Side-chain swaps in a minibinder against the bacterial UPF0235 protein GMBLW1_19610

The starting design is an 82-residue minibinder that sets its second and third helices against strands and loops of the bacterial UPF0235 protein GMBLW1_19610. All structures and binding outcomes here are computational estimates, and none has been measured.

Target sequence: MITATPHASGAILPVRAQPGARKNAVLGEHSGMLKVAVTAPPEDGRANAALQELLAEWLGVKRSQVELFQGATNRQKAFLIHGTSASALTEQIARKLAPPDA

Starting design: SRFRRLLDRFEEVAKEGTPESEQILEELFDKLIVILYHEARKYFPQEELGDVNEELDDLMDNGLYEETYNLLRATYEEVEAQ

Modelled complex:
């Protein structure tokens, strides 16, 4: 289960990055983190920018609402999602990762 | 080389098997994949690098550190052979 944590301006989403992948995709949950693949290389912030864009699209928020919070050089990262609560973001992620009509 | 020194350290820490080892291995891996990608992209297409990166990521996620070491080493040796 992925649990976002509260922040004054939104919620912090833990992310496990897979840079240099064959395609951009949200892969599910890994160890309490949202596992996200991007084709961008692991170098110099290019993966970070690609993750911000993919997360914004996947969550349905503006790119400017997604801010790298921690882990600029690590595959274990955290993103601040502005304009949401921790409980709302947590519920949104759980809904999006749930299989349809199981 | 810096890659080989980091790789030797990775192997050493992987054999220790302590809870502290896991954090150290993650940090070493992050450094190793950046160097490996930078050197390998000179010789290998994106698709092959993507396959290797995805396999390395899977091995790390499953705690298969010896296998991770072996693949890092084999890939780097292939780069050196260019």
């Amino acid at each position: 289960m992925i649990t976002a944590t509260p922040h004054a301006s939104g919620a912090i989403l833990p992310v496990r990055a897979q840079p240099g992948a064959r395609k951009n995709a949200v892969l599910g949950e890994h160890s309490g983190m949202l596992k996200v693949a991007v084709t961008a290389p692991p170098e110099d912030g290019r993966a970070n920018a690609a993750l911000q864009e993919l997360l914004a699209e996947w969550l349905g928020v503006k790119r400017s609402q997604v801010e790298l919070f921690q882990g600029a050089t690590n595959r274990q990262k955290a993103f601040l999602i502005h304009g949401t609560s921790a409980s709302a973001l947590t519920e949104q992620i759980a809904r999006k990762l749930a299989p349809p009509d199981a | 080389s810096r890659f080989r020194r980091l790789l030797d350290r990775f192997e050493e820490v992987a054999k220790e098997g302590t809870p502290e080892s896991e954090q150290i291995l993650e940090e070493l891996f992050d450094k190793l994949i950046v160097i490996l990608y930078h050197e390998a992209r000179k010789y290998f297409p994106q698709e092959e690098l993507g396959d290797v990166n995805e396999e390395l990521d899977d091995l790390m996620d499953n705690g298969l550190y010896e296998e991770t070491y072996n693949l890092l080493r084999a890939t780097y040796e292939e780069v050196e052979a260019q």

From binder helix 2, E26 pairs with target R16, F29 rests on target R75, and I33, V34 and Y37 gather around target P42, while H38 and R41 reach target E43. From helix 3, D51, N53 and E54 follow the target's G20–R22 loop. Binder D57 and D61 face a basic patch formed by target R16, K35 and R75.

1. Q46S/M60Q changes two helix 3 residues: Q46 grazes target A21 and T39, and M60 grazes target R75. For this variant, the predicted binding affinity holds steady. S46 makes no lasting contact and Q60 still only brushes R75, suggesting that neither original side chain contributes much at this stage. The starting design is retained.

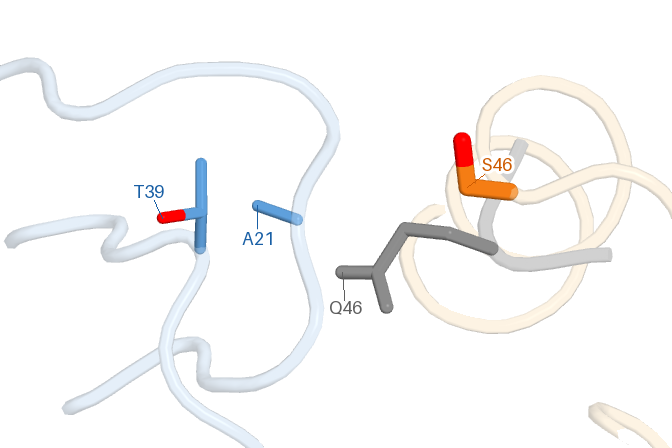
Q46S is shown beside target A21 and T39, with the old side chain gray, the new one orange and target residues blue. Dashes in these pictures mark polar contacts in a single prediction; the text goes by what most predictions agree on, which may be fewer bonds.

2. D57R replaces an aspartate that lies against target Q18, hydrogen-bonds to it and forms salt bridges with target K35 and R75. The variant looks like a far worse binder than the starting design in the prediction. It cannot be placed on the target with confidence, probably because arginine brings positive charge into an already basic patch.

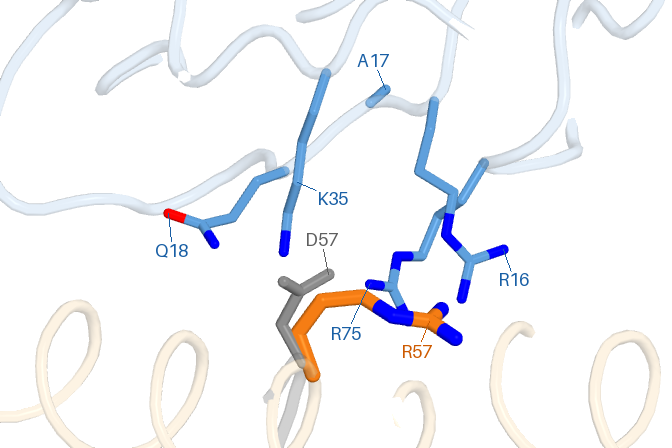
D57R is overlaid on the earlier design's pose, with target R16, A17, Q18, K35 and R75.

3. Q46Y puts an aromatic ring where glutamine skims target A21 and T39. Once it is introduced, the modelled interaction persists essentially unaltered. Y46 makes only glancing contact with target A21, R22 and T39, so the extra bulk appears to bury little surface.

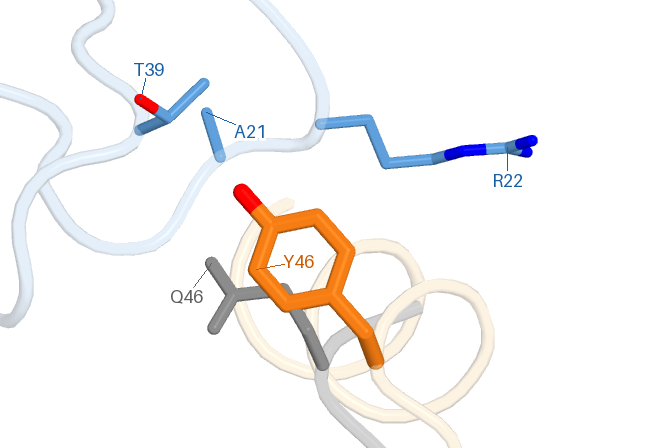
Q46Y is shown with target A21, R22 and T39.

4. F29K/Q46I replaces the helix 2 ring resting on target R75, along with the glutamine near target A21 and T39. Predicted affinity declines sharply, and no reliable bound arrangement emerges. Lysine beside R75 is the likelier cause, since it trades packing for repulsion and position 46 tolerates other swaps, but the pair does not separate the two effects.

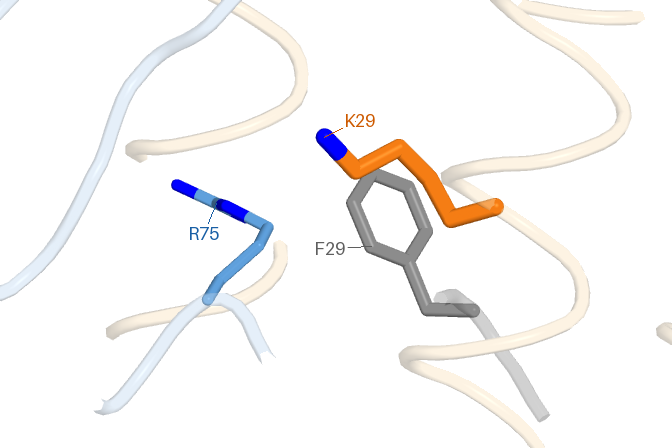
F29K is shown with target R75.

5. R41K alters a helix 2 arginine that pairs with target E43 and sits near the like charge of target R46. The variant is predicted to bind neither better nor worse than the starting design. K41 keeps both the attraction and the repulsion, which may explain the tie. Elsewhere, binder D30 gains a hydrogen bond to the target R75 backbone, and binder H38 loses its bond to E43.

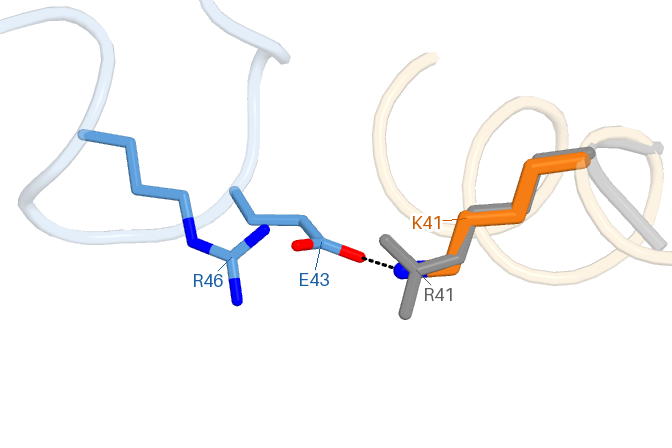
R41K is shown with target E43 and R46.

6. E54V removes a helix 3 glutamate that lies against target A21 and R22 and hydrogen-bonds to the R22 backbone. With valine in place, the computed interaction stays about the same. V54 contacts target Q18 and A21, while binder H38 and N53 lose their hydrogen bonds to target E43 and G20. Nonpolar packing may offset the lost polar contacts.

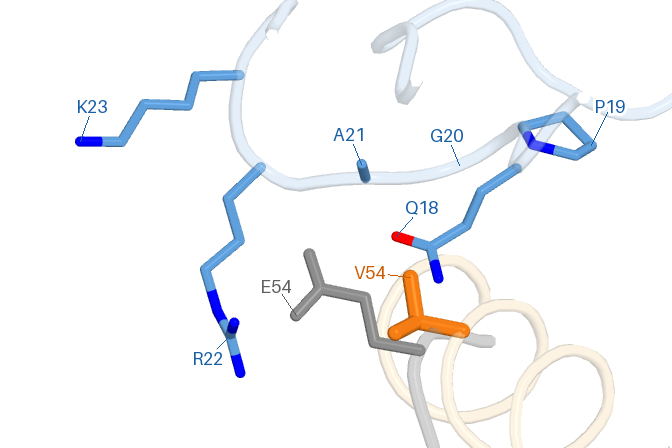
E54V is shown along target residues Q18 through K23.

7. N53I replaces a helix 3 asparagine that hydrogen-bonds to the backbone of target G20. Expected affinity holds steady. I53 sits against G20 instead, apparently an even exchange of a hydrogen bond for packing. The starting design remains the best so far.

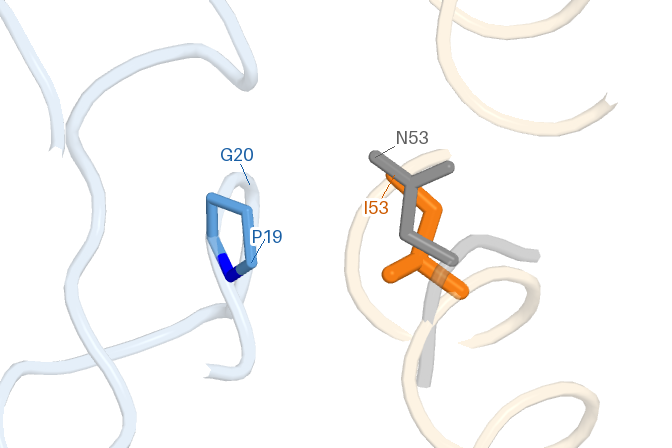
N53I is shown with target P19 and G20.

8. D57Y puts tyrosine in place of the aspartate that engages target Q18, K35 and R75. The variant looks like a far better binder in the prediction and becomes the best design so far. Y57 gives up the salt bridges but lies across target Q18, P19 and R75 and hydrogen-bonds to the P19 backbone. A broad ring with a polar tip seems to suit this site better than a charge. Binder Q46 also gains a bond to the target A21 backbone and binder D61 settles against target R16, while binder E54 loses its packing with the loop.

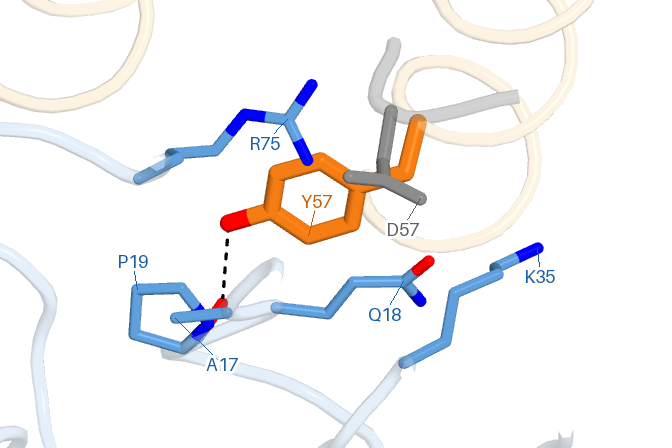
D57Y is shown with target A17, Q18, P19, K35 and R75.

9. E26R, made on the D57Y design, reverses a helix 2 charge that now pairs with both target R16 and R75. Once it is introduced, the modelled interaction weakens greatly. R26 sits close to R16, so repulsion in place of the salt bridges is the likely cause. Binder D30, D51 and D61 also lose packing against target N74, R22 and R16, respectively.

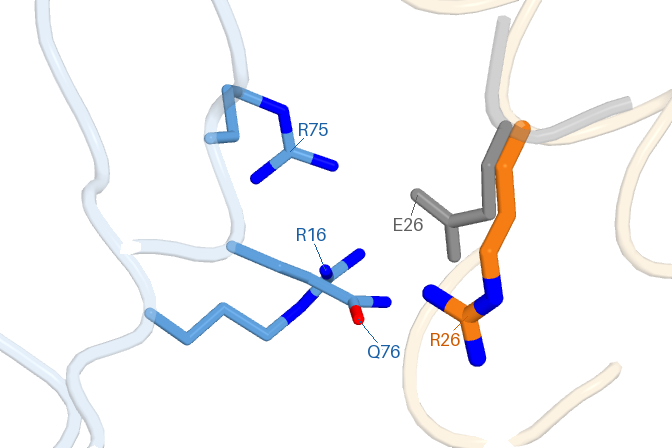
E26R is shown with target R16, R75 and Q76.

10. D30A/Y57F removes a helix 2 aspartate that touches target N74 and pairs with target R75, along with the tyrosine hydroxyl beside target P19. Predicted affinity falls steeply. A30 has no stable contact, and F57 keeps the ring packing without the backbone hydrogen bond. Binder F29 and D51 also lose packing against target R75 and R22. Either missing polar contact could matter, and their shares cannot be separated.

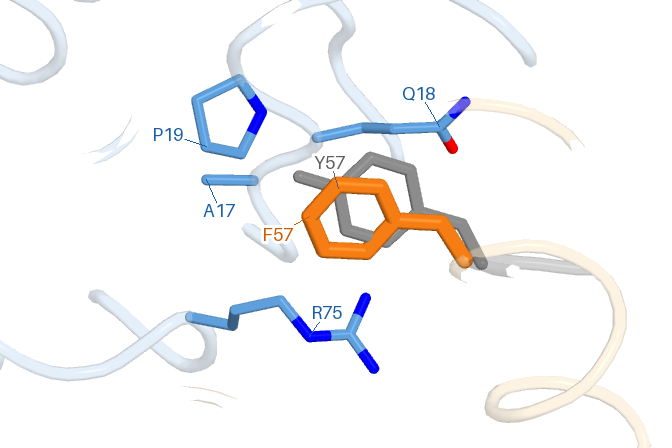
Y57F is shown with target A17, Q18, P19 and R75.

11. Y57I substitutes a branched aliphatic side chain for the ring spanning target Q18, P19 and R75. The variant is predicted to bind far worse than the D57Y design. I57 reaches only Q18, which supports a need for tyrosine's reach, its hydroxyl or both. Nearby contacts also shift: binder Q46 loses its bond to target A21, and binder N53 moves its backbone bond from target G20 to P19.

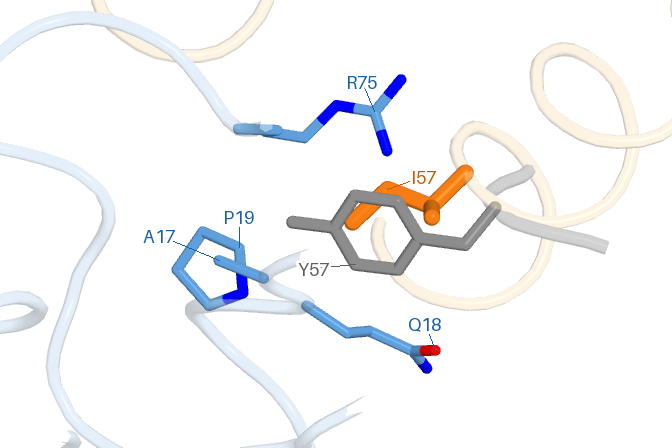
Y57I is shown with target A17, Q18, P19 and R75.

12. M60S shortens a helix 3 methionine that only brushes target R75. With this swap, the computed interaction weakens. S60 makes no lasting contact, binder E26 loses its salt bridge to R75, and binder D30 leaves target N74. Since glutamine is tolerated here in variant 1, a long side chain may help by supporting the neighbouring contacts.

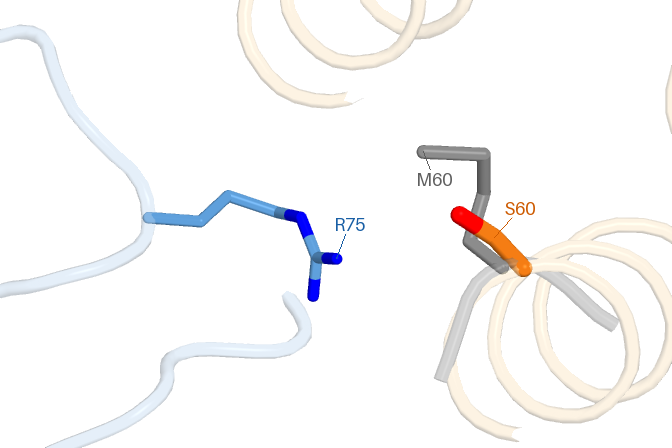
M60S is shown with target R75.

13. N53F places a ring where asparagine bonds to the target G20 backbone. Predicted affinity improves, and N53F joins D57Y in the best design so far. F53 loses the hydrogen bond and only skims target P19, G20 and P42, so the contacts do not readily explain the gain. The ring may shield this proline-lined surface more fully than isoleucine does in variant 7.

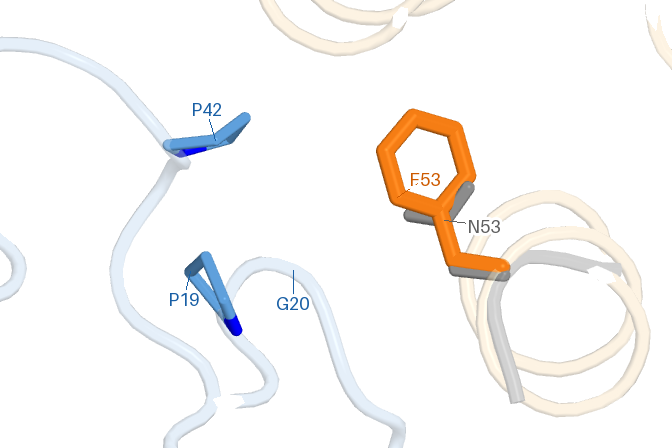
N53F is shown with target P19, G20 and P42.

14. L49V/E54D shortens two helix 3 residues: L49 grazes target G20, and E54 by now has no stable contact. Once the pair is introduced, the modelled interaction strengthens, and both swaps are carried forward. V49 still grazes G20, while D54 lies against target R22 and hydrogen-bonds to its backbone. Binder Q46 gains a bond to that backbone too, and binder F53 settles onto G20. Shorter side chains may let the loop fit more closely, though neither swap can be credited alone.

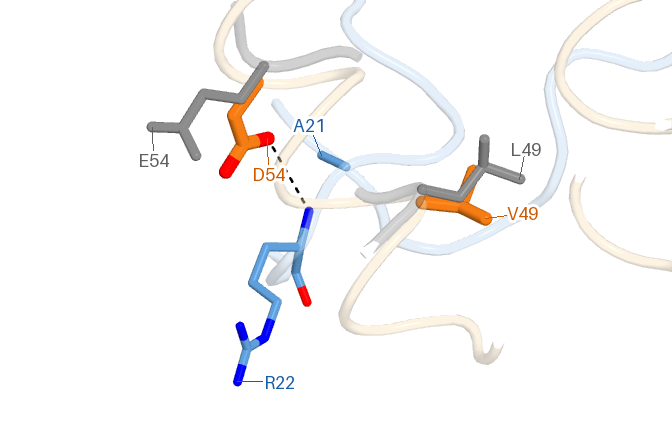
E54D and L49V are shown with target A21 and R22.

15. E47R/D51M replaces two helix 3 acids at target R22, where E47 makes a packing contact and D51 a salt bridge. The variant looks neither better nor worse than the best design so far in the prediction. Both new side chains lie against R22, with R47 bringing a like charge close, and binder Q46 loses its bond to the R22 backbone. Charge pairing seems to matter little at this arginine, or new packing compensates for its loss.

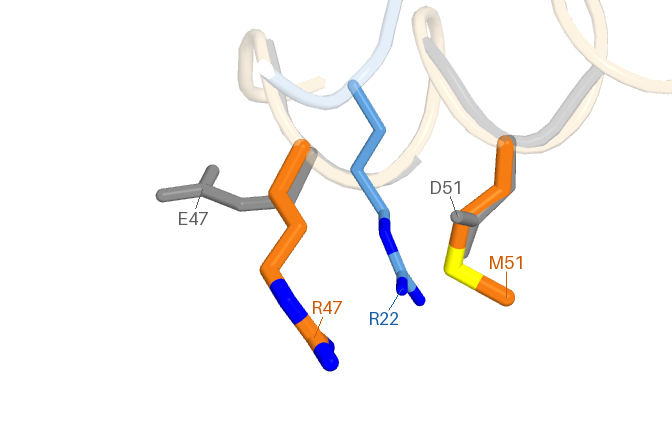
E47R and D51M are shown with target R22.

16. Y37F/F53L alters the helix 2 tyrosine covering target G20, P41 and P42 and the helix 3 ring on G20. Computed affinity holds steady. F37 and L53 preserve those contacts, while binder D54 gains contact with target A21 and binder Q46 loses its bond to target R22. This surface appears to need mainly nonpolar cover, with little role for the Y37 hydroxyl.

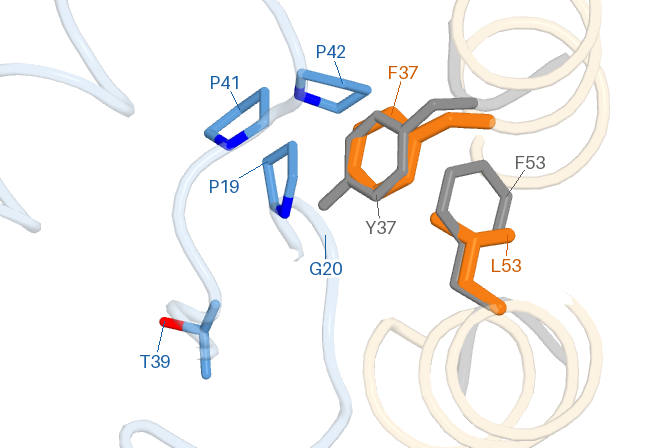
Y37F and F53L are shown with target P19, G20, T39, P41 and P42.

17. V34L enlarges a helix 2 residue resting on target P42. After the swap, the predicted interaction is essentially unchanged. L34 keeps P42 and also reaches target E43, but a nonpolar contact with that charged side chain probably adds little.

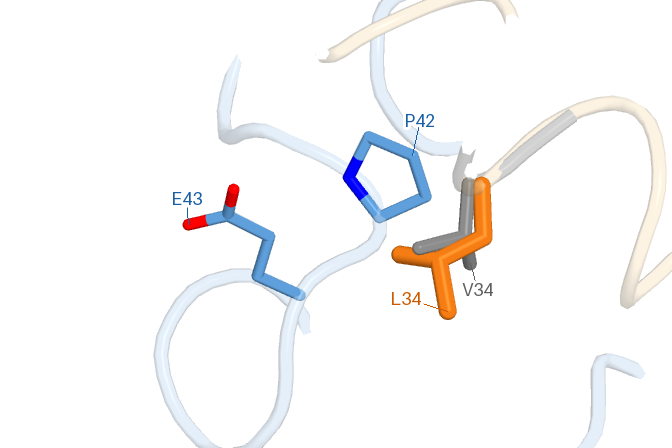
V34L is shown with target P42 and E43.

18. G50S/F53L adds a side chain where helix 3 passes lightly over target G20, A21 and R22, and replaces the ring on G20. The variant is expected to bind worse than the best design so far. L53 still meets G20, and S50 touches A21 and R22 and bonds to the G20 and A21 backbone. However, binder Q46 loses its backbone bonds to the loop and binder Y37 leaves G20. Because F53L is tolerated alongside Y37F, crowding by serine is the likelier cause, although G50S is not tested alone.

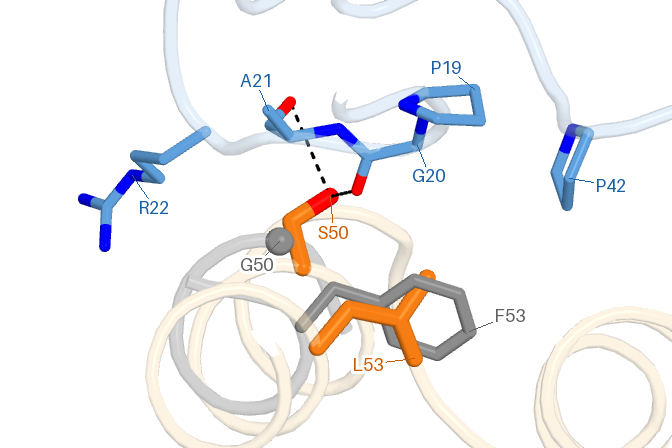
G50S and F53L are shown with target P19, G20, A21, R22 and P42.

19. E47D shortens the helix 3 glutamate lying against target R22. For this variant, predicted affinity stays level. D47 keeps both the charge and the contact, suggesting that the exact length matters little here.

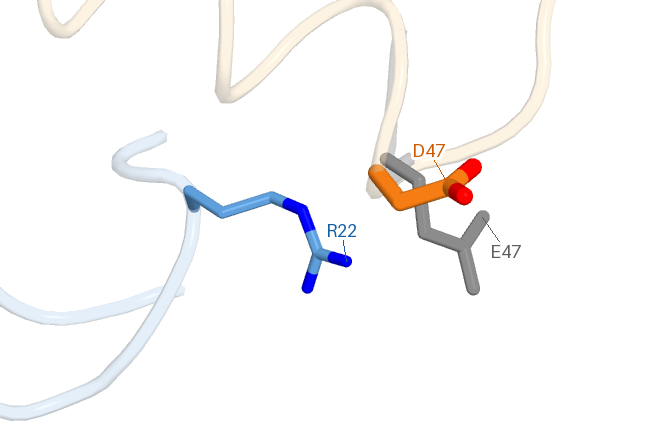
E47D is shown with target R22.

The best design overall is variant 14, which carries L49V/N53F/E54D/D57Y. Its interface is modelled with confidence, and it is predicted to bind far better than the starting design.

Final design: SRFRRLLDRFEEVAKEGTPESEQILEELFDKLIVILYHEARKYFPQEEVGDVFDELYDLMDNGLYEETYNLLRATYEEVEAQ

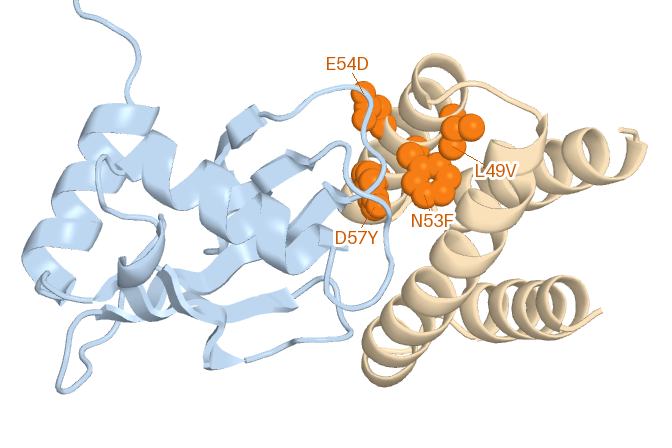
The final complex is shown with the target pale blue, the binder pale orange and the side chains that differ from the start as orange spheres.

The predictions favor, above all, tyrosine at binder position 57, with its ring across target Q18, P19 and R75 and a hydrogen bond to the P19 backbone. Around it, they favor acidic binder residues at 26, 30 and 61 facing target R16, K35 and R75, together with F29 and a long side chain at 60. Of those acids, only E26 is tested alone.

Over target G20, P41 and P42, the predictions favor nonpolar cover from binder positions 34, 37 and 53, with phenylalanine preferred to asparagine at 53. Along target G20–R22, they favor the compact binder pair V49 and D54 and probably glycine at 50, an arrangement in which binder Q46 and D54 bond to the loop backbone. Binder positions 41, 47 and 51 tolerate the swaps tried.

The changes to avoid are positive charge facing the target's basic patch, loss of the binder's Y57, and a short side chain such as serine at 60. Added bulk at binder position 50 also warrants caution, since its new contacts may displace existing ones.